Biochemist: The target is a Marinobacterium protein annotated as a thermostable hemolysin, possibly just one domain of it, and the binder is a 65-residue minibinder.

Target: MSINPPMVSCPSQLSLHEQASETRAEVEHFIHDRFVTEHNAEVRDFLPTLVSCRGTQGELMAAAGFQLASEGVLFLEAYLDAPIEACLASLGTTGCSRDRIVEVGNLATQRPGQARQLIITLAAWFHRRQLEWAVLTLTPVLINSFRRLGLEVHLLAEAVQSRLLHSLSDWGHYYAQHPRVVAVSIPASARHLRKAAQAHRHRPRGGISKGHNNGDRPHV

Starting binder: MKFSFAEFLGERAQKILNMLLSLLIRLGDDDDDDGNRDDFASVLALYFDVVDIINRVEEEIRRRR

Computed backbone of the complex, before any changes:
């Protein structure tokens, strides 16, 4: 069971929900309701680990699922003609172990604007865990959201619905949006996000500061 | 117990990292406030700086094996 890993721990506002967790059903319900709203879909396929973000009053704000490729066959590998690591090798990478590849799915947020923060938070978290590739099945709308963040999105395949032989879900209008299997380099994304955050901090802004004496203001 | 200063710093840096992730979640809850966007960027940049500290400490620990 999830015990505080020595080098990475979940912050108090972010919780992990394994398949046997008592709190998992609430997170599955949240994801399901968001997919009903967005796609008229009744999702019953959830990744083995769900992560949730709660606000300061305990309300669910966002959730996602993930699975390391080392834990088993990935849900999105059903859309591929080769294992995920072979597909990634064709991008010119130096080979990537399945324990460095994470599938992310079941992305759901209470409000549309929260997707940006969820994506950034997960990228930062996976970077700390030294993961190398995030792989996802994304609609074009979500692909554009990643690209607007400045993240490079590599197209691997179309997500053809007929290749899902074991799905329990009613996917509603999801596949009419032509989702794609994509890969995102976690180190490259982290480097980009770091540079963008540092550039944002150093923009001229009229000197707004907190604290009694701003460190930028010489006392003498 | 054989405890190095580098291992002590790594543990403190990880606690700070967890606090910064919690702040990113809270700051992301407000999508229209320019002050929160500046704070979000500052916290994110600090998060990555702390990750650098942890990585240096972890490499030092590996070197001693």
């Amino acid at each position: 069971m999830s015990i505080n890993p020595p080098m990475v721990s979940c912050p108090s506002q972010l919780s992990l929900h394994e398949q046997a967790s008592e709190t998992r059903a609430e997170v599955e319900h949240f994801i399901h309701d968001r997919f009903v709203t967005e796609h008229n879909a009744e999702v019953r396929d959830f990744l083995p680990t769900l992560v949730s973000c709660r606000g300061t009053q305990g309300e669910l704000m966002a959730a996602a699922g993930f699975q390391l490729a080392s834990e088993g066959v990935l849900f999105l590998e059903a859309y591929l003609d080769a294992p995920i690591e072979a597909c990634l090798a064709s991008l010119g990478t130096t080979g990537c172990s399945r324990d460095r590849i994470v599938e992310v799915g079941n992305l759901a947020t209470q409000r549309p604007g929260q997707a940006r923060q969820l994506i950034i938070t997960l990228a930062a978290w996976f970077h700390r865990r030294q993961l190398e590739w995030a792989v996802l099945t994304l609609t074009p709308v979500l692909i554009n959201s990643f690209r607007r963040l400045g993240l490079e999105v590599h197209l691997l395949a179309e997500a053809v619905q007929s290749r899902l032989l074991h799905s329990l879900s009613d996917w509603g209008h999801y596949y009419a949006q032509h989702p794609r299997v994509v890969a995102v380099s976690i180190p490259a994304s982290a480097r980009h996000l770091r540079k963008a955050a540092q550039a944002h901090r150093h923009r001229p802004r009229g000197g707004i500061s907190k604290g009694h004496n701003n460190g930028d203001r010489p006392h003498v | 117990m054989k405890f190095s200063f580098a291992e002590f710093l790594g543990e403190r840096a990880q606690k700070i990292l967890n606090m910064l992730l919690s702040l990113l979640i809270r700051l992301g809850d407000d999508d229209d406030d320019d002050g929160n966007r500046d704070d979000f960027a500052s916290v994110l940049a600090l998060y990555f700086d702390v990750v650098d500290i942890i990585n240096r400490v972890e490499e030092e620990i590996r070197r001693r094996r």

Where do they meet?

Structural biologist: The binder's first helix lies against the target's Pro11, Leu14 and Cys53. Its second crosses the target helices bearing Ile120, Ala124 and Ala197, with Arg128, Arg194 and Arg201 around the edges. All the structures and binding changes here are computed, not measured.

Biochemist: Does changing the binder's Tyr47 to Leu make it bind more tightly?

Structural biologist: No, predicted binding is weaker. Tyr47, on the second helix, rests against the target's Ala124 and hydrogen-bonds to its backbone. Leucine has neither the reach nor the hydroxyl, which may matter, but its pose is too uncertain to read. The starting design remains the parent.

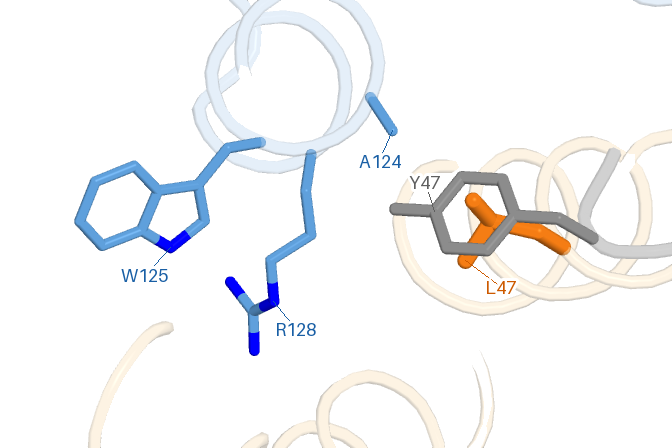
Tyr47 to Leu near the target's Ala124 and Trp125, with the old side chain gray, the new one orange and target residues blue. These views use one predicted model apiece and draw its polar contacts as dashes; the text follows the consensus of the predictions, so the two can differ.

Biochemist: How would you characterise Ala41 to Glu together with Asp49 to Glu?

Structural biologist: Impaired binding, by prediction, so neither is kept. In the parent, Ala41 fits against the target's Ala197 and His200, and Asp49 forms a salt bridge with its Arg194. Crowding or a misplaced charge could be responsible, but there is no reliable pose, and the substitutions cannot be separated.

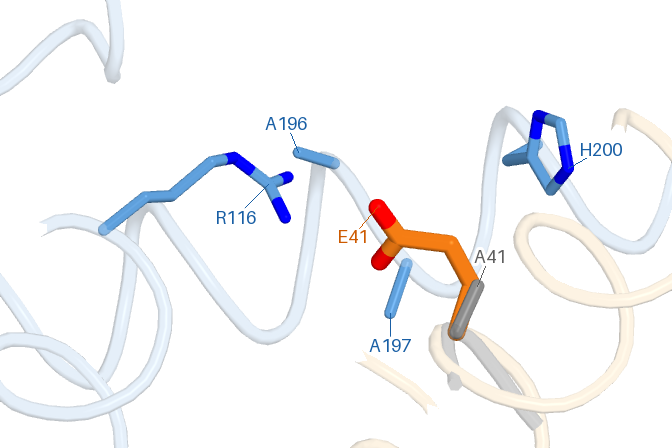
Ala41 to Glu beside the target's Ala197 and His200.

Biochemist: Is the Gly28 to Thr variant a weaker or stronger partner?

Structural biologist: Apparently neither, as modelled. Gly28, on the first helix, only grazes the target's Gln117, while threonine settles against it. The binder's Asp31 also gains a salt bridge to the target's Arg111, but its Ile54 leaves Arg128. These may cancel out, and glycine stays.

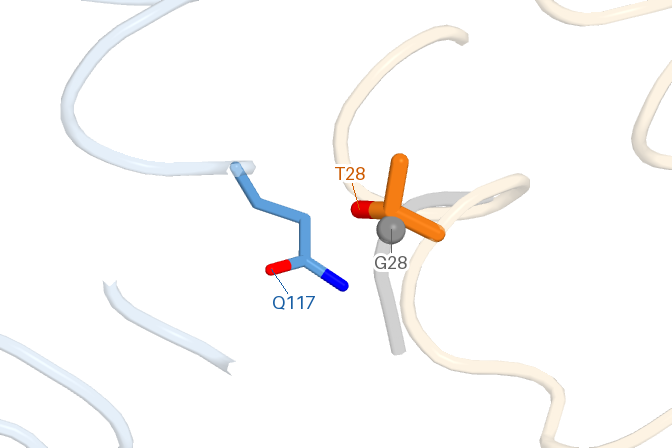
Gly28 to Thr next to the target's Gln117.

Biochemist: Is Ala45 to Glu enhancing, neutral or detrimental?

Structural biologist: Neutral in the prediction. Glutamate trades alanine's contact with the target's Ala197 for a hydrogen bond to Gln198 and a salt bridge to Arg201. The pose shifts, and the binder's Phe48 loses the target's Leu193. Exposed polar contacts compete with water and may only repay the lost packing. The parent stands.

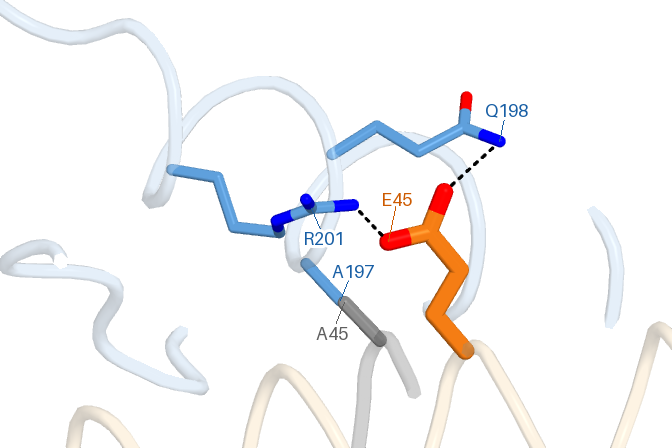
Ala45 to Glu with the target's Ala197, Gln198 and Arg201.

Biochemist: Does Asp29 to Leu tighten binding?

Structural biologist: Yes, it is predicted to bind more tightly. Asp29, at the end of the first helix, has a salt bridge to the target's Arg111 but also sits near its negatively charged Glu59. Leucine instead nestles against the target's Cys53 and Met61. Relieving the repulsion plausibly outweighs losing the bridge and some packing along the second helix. This variant becomes the parent.

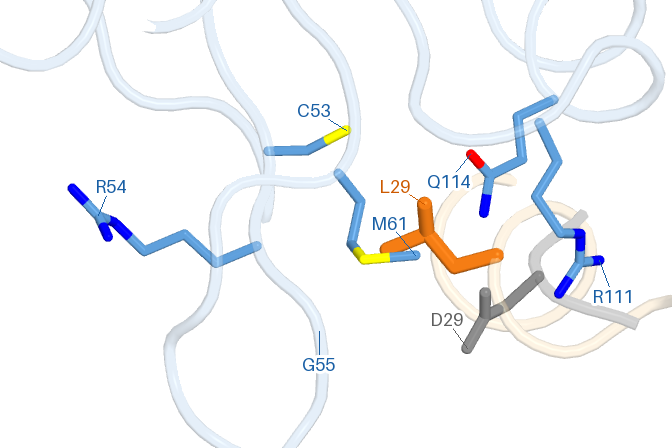
Asp29 to Leu among the target's Cys53, Met61 and Arg111.

Biochemist: What is the outcome of Asn55 to Trp?

Structural biologist: Greatly improved predicted binding. Asn55, well along the second helix, has no lasting contact, whereas tryptophan lies against the target's His127 and Gln130. Its broad ring probably covers surface that asparagine cannot reach. The binder's Leu44 and Phe48 also gain contact with the target's Leu193 and Ala124, respectively, though its Ser22 loses hydrogen bonding to Ser12. Trp55 is carried forward with Leu29.

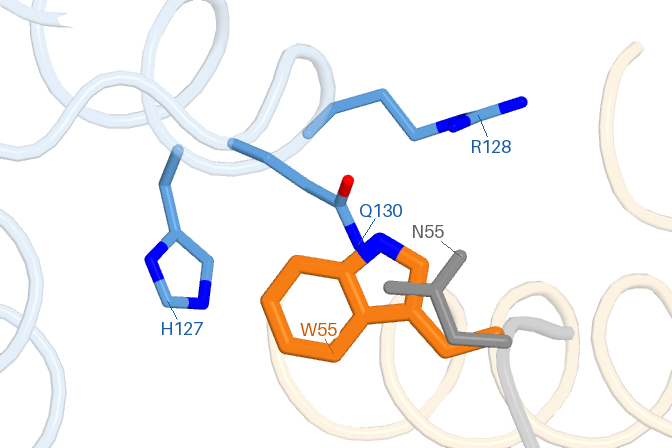
Asn55 to Trp by the target's His127, Arg128 and Gln130, with the old binder superimposed on the new pose.

Biochemist: Weaker or stronger with Phe48 to Tyr?

Structural biologist: Neither, the model suggests. Both rings sit among the target's Ala124, His127, Ala190 and Arg194. The hydroxyl seems to be accommodated without finding a partner, so phenylalanine stays.

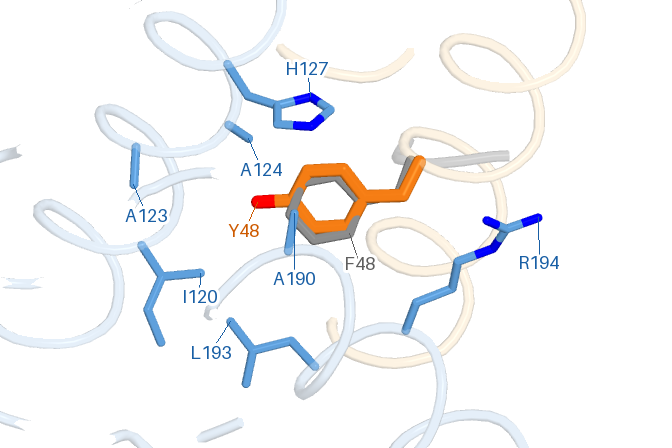
Phe48 to Tyr surrounded by the target's Ala124, His127, Ala190 and Arg194.

Biochemist: How do you classify Arg37 to Gln?

Structural biologist: Strongly detrimental to predicted affinity, so it is dropped. Arg37, early in the second helix, has no persistent target contact, and glutamine merely brushes the target's Arg116, Gln117 and His200. The binder's first helix gains hydrogen bonds, while its Asp38, Leu44 and Val51 lose some packing. Arginine might help position the second helix, but the contacts don't explain so large a loss.

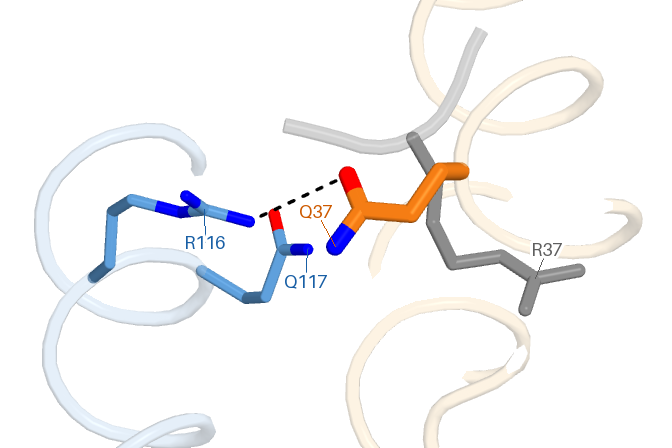
Arg37 to Gln near the target's Arg116 and Gln117.

Biochemist: Do Leu17 to Glu and Asp34 to Glu together give tighter binding?

Structural biologist: Yes, according to the model. Leu17, on the first helix, leans on the target's Arg128, and glutamate keeps that contact while adding a salt bridge. Neither acid at binder position 34 holds a steady contact. Elsewhere, the binder's Tyr47 loses its hydrogen bond. The new charge pair is a plausible cause of the gain, but neither substitution is isolated. Both join the parent.

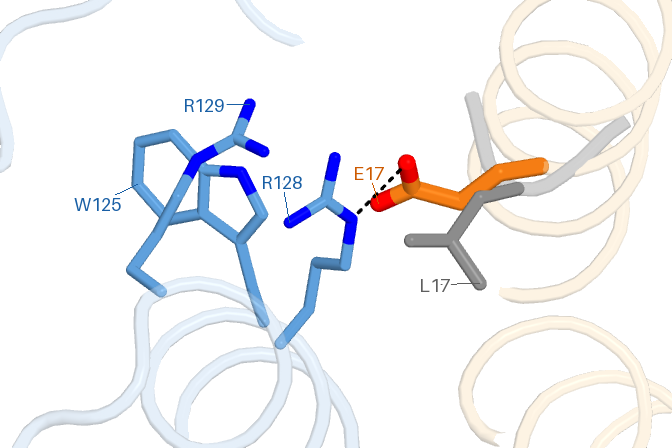
Leu17 to Glu beside the target's Trp125, Arg128 and Arg129.

Biochemist: Characterise Asp49 to Gln combined with Glu58 to Asn.

Structural biologist: Severely impaired binding is predicted. In the parent, these second-helix acids form salt bridges, Asp49 with the target's Arg194 and Glu58 with its Arg128. Neutral amides cannot supply that charge attraction, a likely cost against an arginine-rich surface. No trustworthy pose emerges, and either substitution could be the cause. Both acids stay.

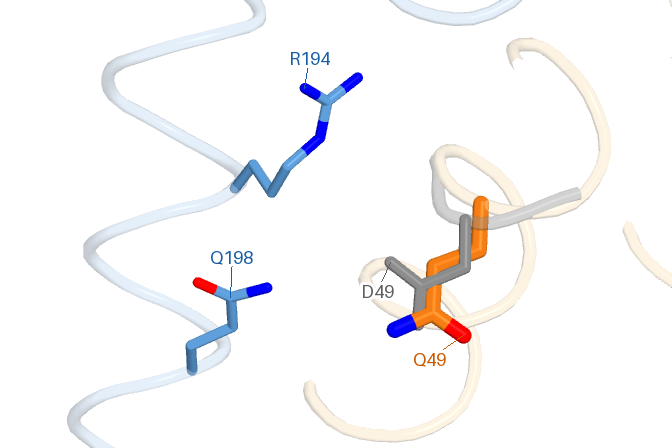
Asp49 to Gln near the target's Arg194 and Gln198.

Biochemist: Does Asn18 to Gly make a weaker or stronger partner?

Structural biologist: Apparently neither, in the calculation. Asn18, on the first helix, only skims the target's Val8, Ser9 and Pro11, and glycine still grazes Pro11. The binder's Gln14 loses its hydrogen bond to the target's Arg128 at no evident cost. Asparagine seems to contribute little, but the parent keeps it.

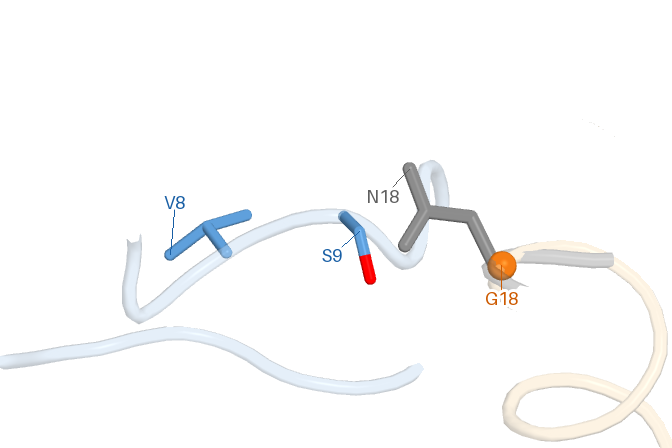
Asn18 to Gly by the target's Val8 and Ser9.

Biochemist: Where do you place Ala45 to Glu paired with Tyr47 to Met?

Structural biologist: As strongly detrimental in the model, so neither is adopted. Glu45 again leaves the target's Ala197 for Gln198 and Arg201, while methionine hardly reaches Ala124, where tyrosine sits firmly. Since Glu45 alone is neutral and Leu47 is unfavorable, losing the ring is the likelier cause. Those comparisons use an earlier parent, however, so this remains an inference.

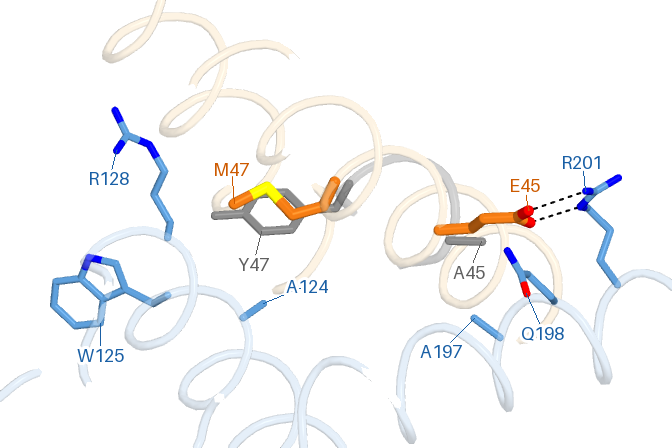
Ala45 to Glu and Tyr47 to Met with the target's Ala124, Ala197, Gln198 and Arg201.

Biochemist: Is binding tighter with Arg26 to Tyr?

Structural biologist: No, predicted binding is essentially unchanged. Arg26, on the first helix, has only glancing contact with the target's Gln13 and Thr56, and tyrosine just brushes Thr56. A ring presumably offers little unless it covers target surface. Arginine stays.

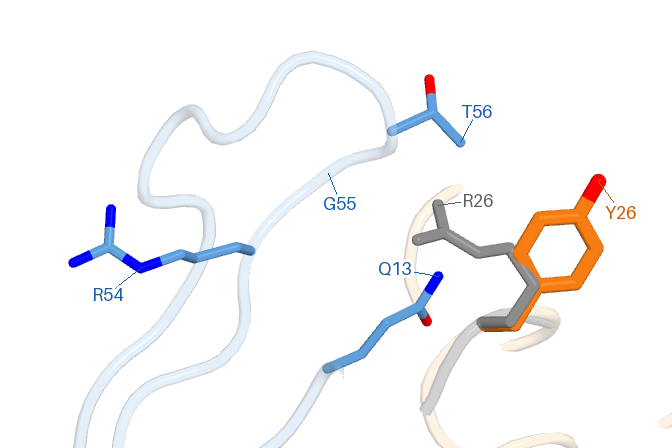
Arg26 to Tyr near the target's Gln13 and Thr56.

Biochemist: How would you describe the result of Glu34 to Lys?

Structural biologist: Unchanged binding, as computed. Glu34 has no stable partner, and lysine only grazes the target's Gly206. The binder's Asp38 loses its salt bridge to the target's Arg205, and some packing rearranges. Tolerance of a reversed charge suggests that position 34 matters little, which points toward Glu17 for the earlier gain. Glu34 remains.

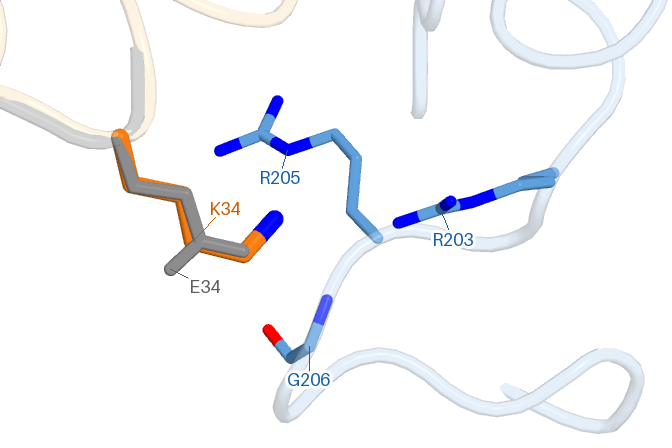
Glu34 to Lys near the target's Arg203, Arg205 and Gly206.

Biochemist: Is the Leu29 to Gln variant weaker or stronger?

Structural biologist: Neither, by prediction. Both residues touch the target's Met61 and hydrogen-bond through the backbone with its Arg111 and Gln114. Glutamine adds a hydrogen bond to the backbone of the target's Arg54. Since a polar residue serves equally well, the advantage over aspartate probably comes from removing the charge more than from hydrophobicity. Leucine is retained.

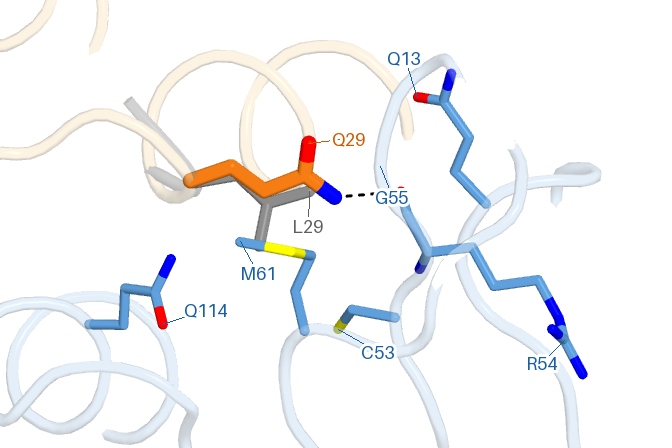
Leu29 to Gln among the target's Arg54, Met61 and Gln114.

Biochemist: And Glu17 to Asp with Val51 to Leu: enhancing, neutral or detrimental?

Structural biologist: Detrimental, the model indicates. Both positions still contact the target's Arg128, and aspartate preserves the salt bridge. The binder's Asn18 gains hydrogen bonding to the target's Ser12, but its Ala41 and Phe48 lose Ala197 and Ala124, respectively. A shorter acid or a bulkier neighbor may unsettle the second helix, though the two effects cannot be separated. The parent is kept.

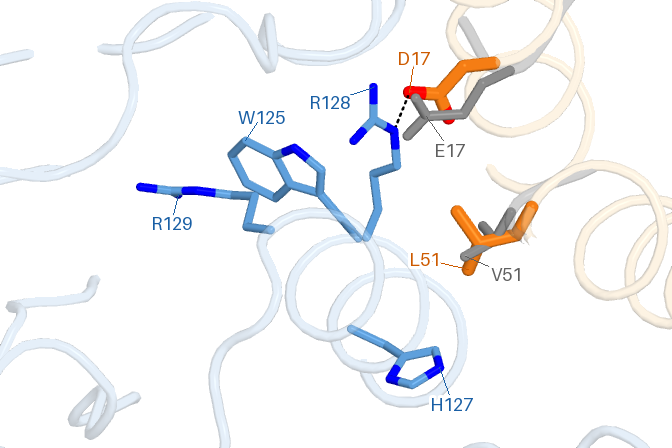
Glu17 to Asp and Val51 to Leu around the target's Arg128.

Biochemist: Which design comes out best overall?

Structural biologist: The one combining Leu17 to Glu, Asp29 to Leu, Asp34 to Glu and Asn55 to Trp. It is predicted to bind far better than the starting design, with a confidently modelled interface.

Final binder: MKFSFAEFLGERAQKIENMLLSLLIRLGLDDDDEGNRDDFASVLALYFDVVDIIWRVEEEIRRRR

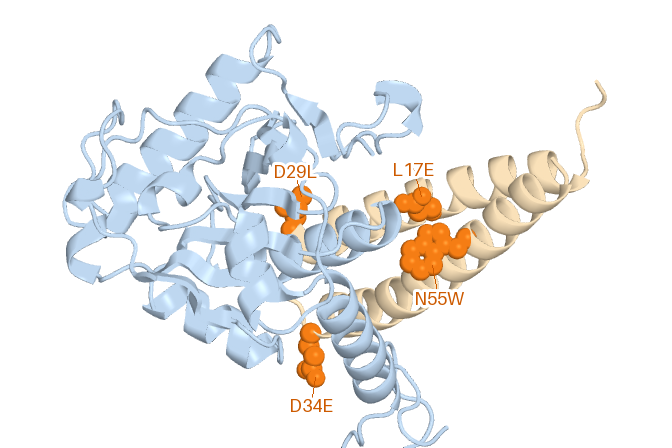
The final complex, with the target pale blue, the binder pale orange and side chains that differ from the start as orange spheres.

Biochemist: So what does this target want from a binder?

Structural biologist: The predictions favor a hydrophobic face bordered by acids. On the binder's second helix, Phe40, Ala41, Leu44 and Ala45 cover the target's Ile120 and Ala197, while Tyr47 and either Phe or Tyr at 48 meet its Ala124. Trp55, against the target's His127 and Gln130, brings the largest predicted gain. On the first helix, Leu21 and Ile25 supply packing, and position 29 does best uncharged, as Leu or Gln.

Around that face, the modelled complex pairs the binder's Glu17 and Glu58 with the target's Arg128, and its Asp49 and Asp52 with Arg194. Binder positions 18, 26, 28 and 34 look tolerant, at least of the substitutions seen here.

The predictions argue against aspartate at 29, replacing the ring at 47, neutralizing 49 and 58 together, or swapping Arg37 for glutamine, despite its lack of steady contact. They also disfavor Glu41 with Glu49, and Asp17 with Leu51. An added salt bridge, as at position 45, is not expected to help if it costs existing packing.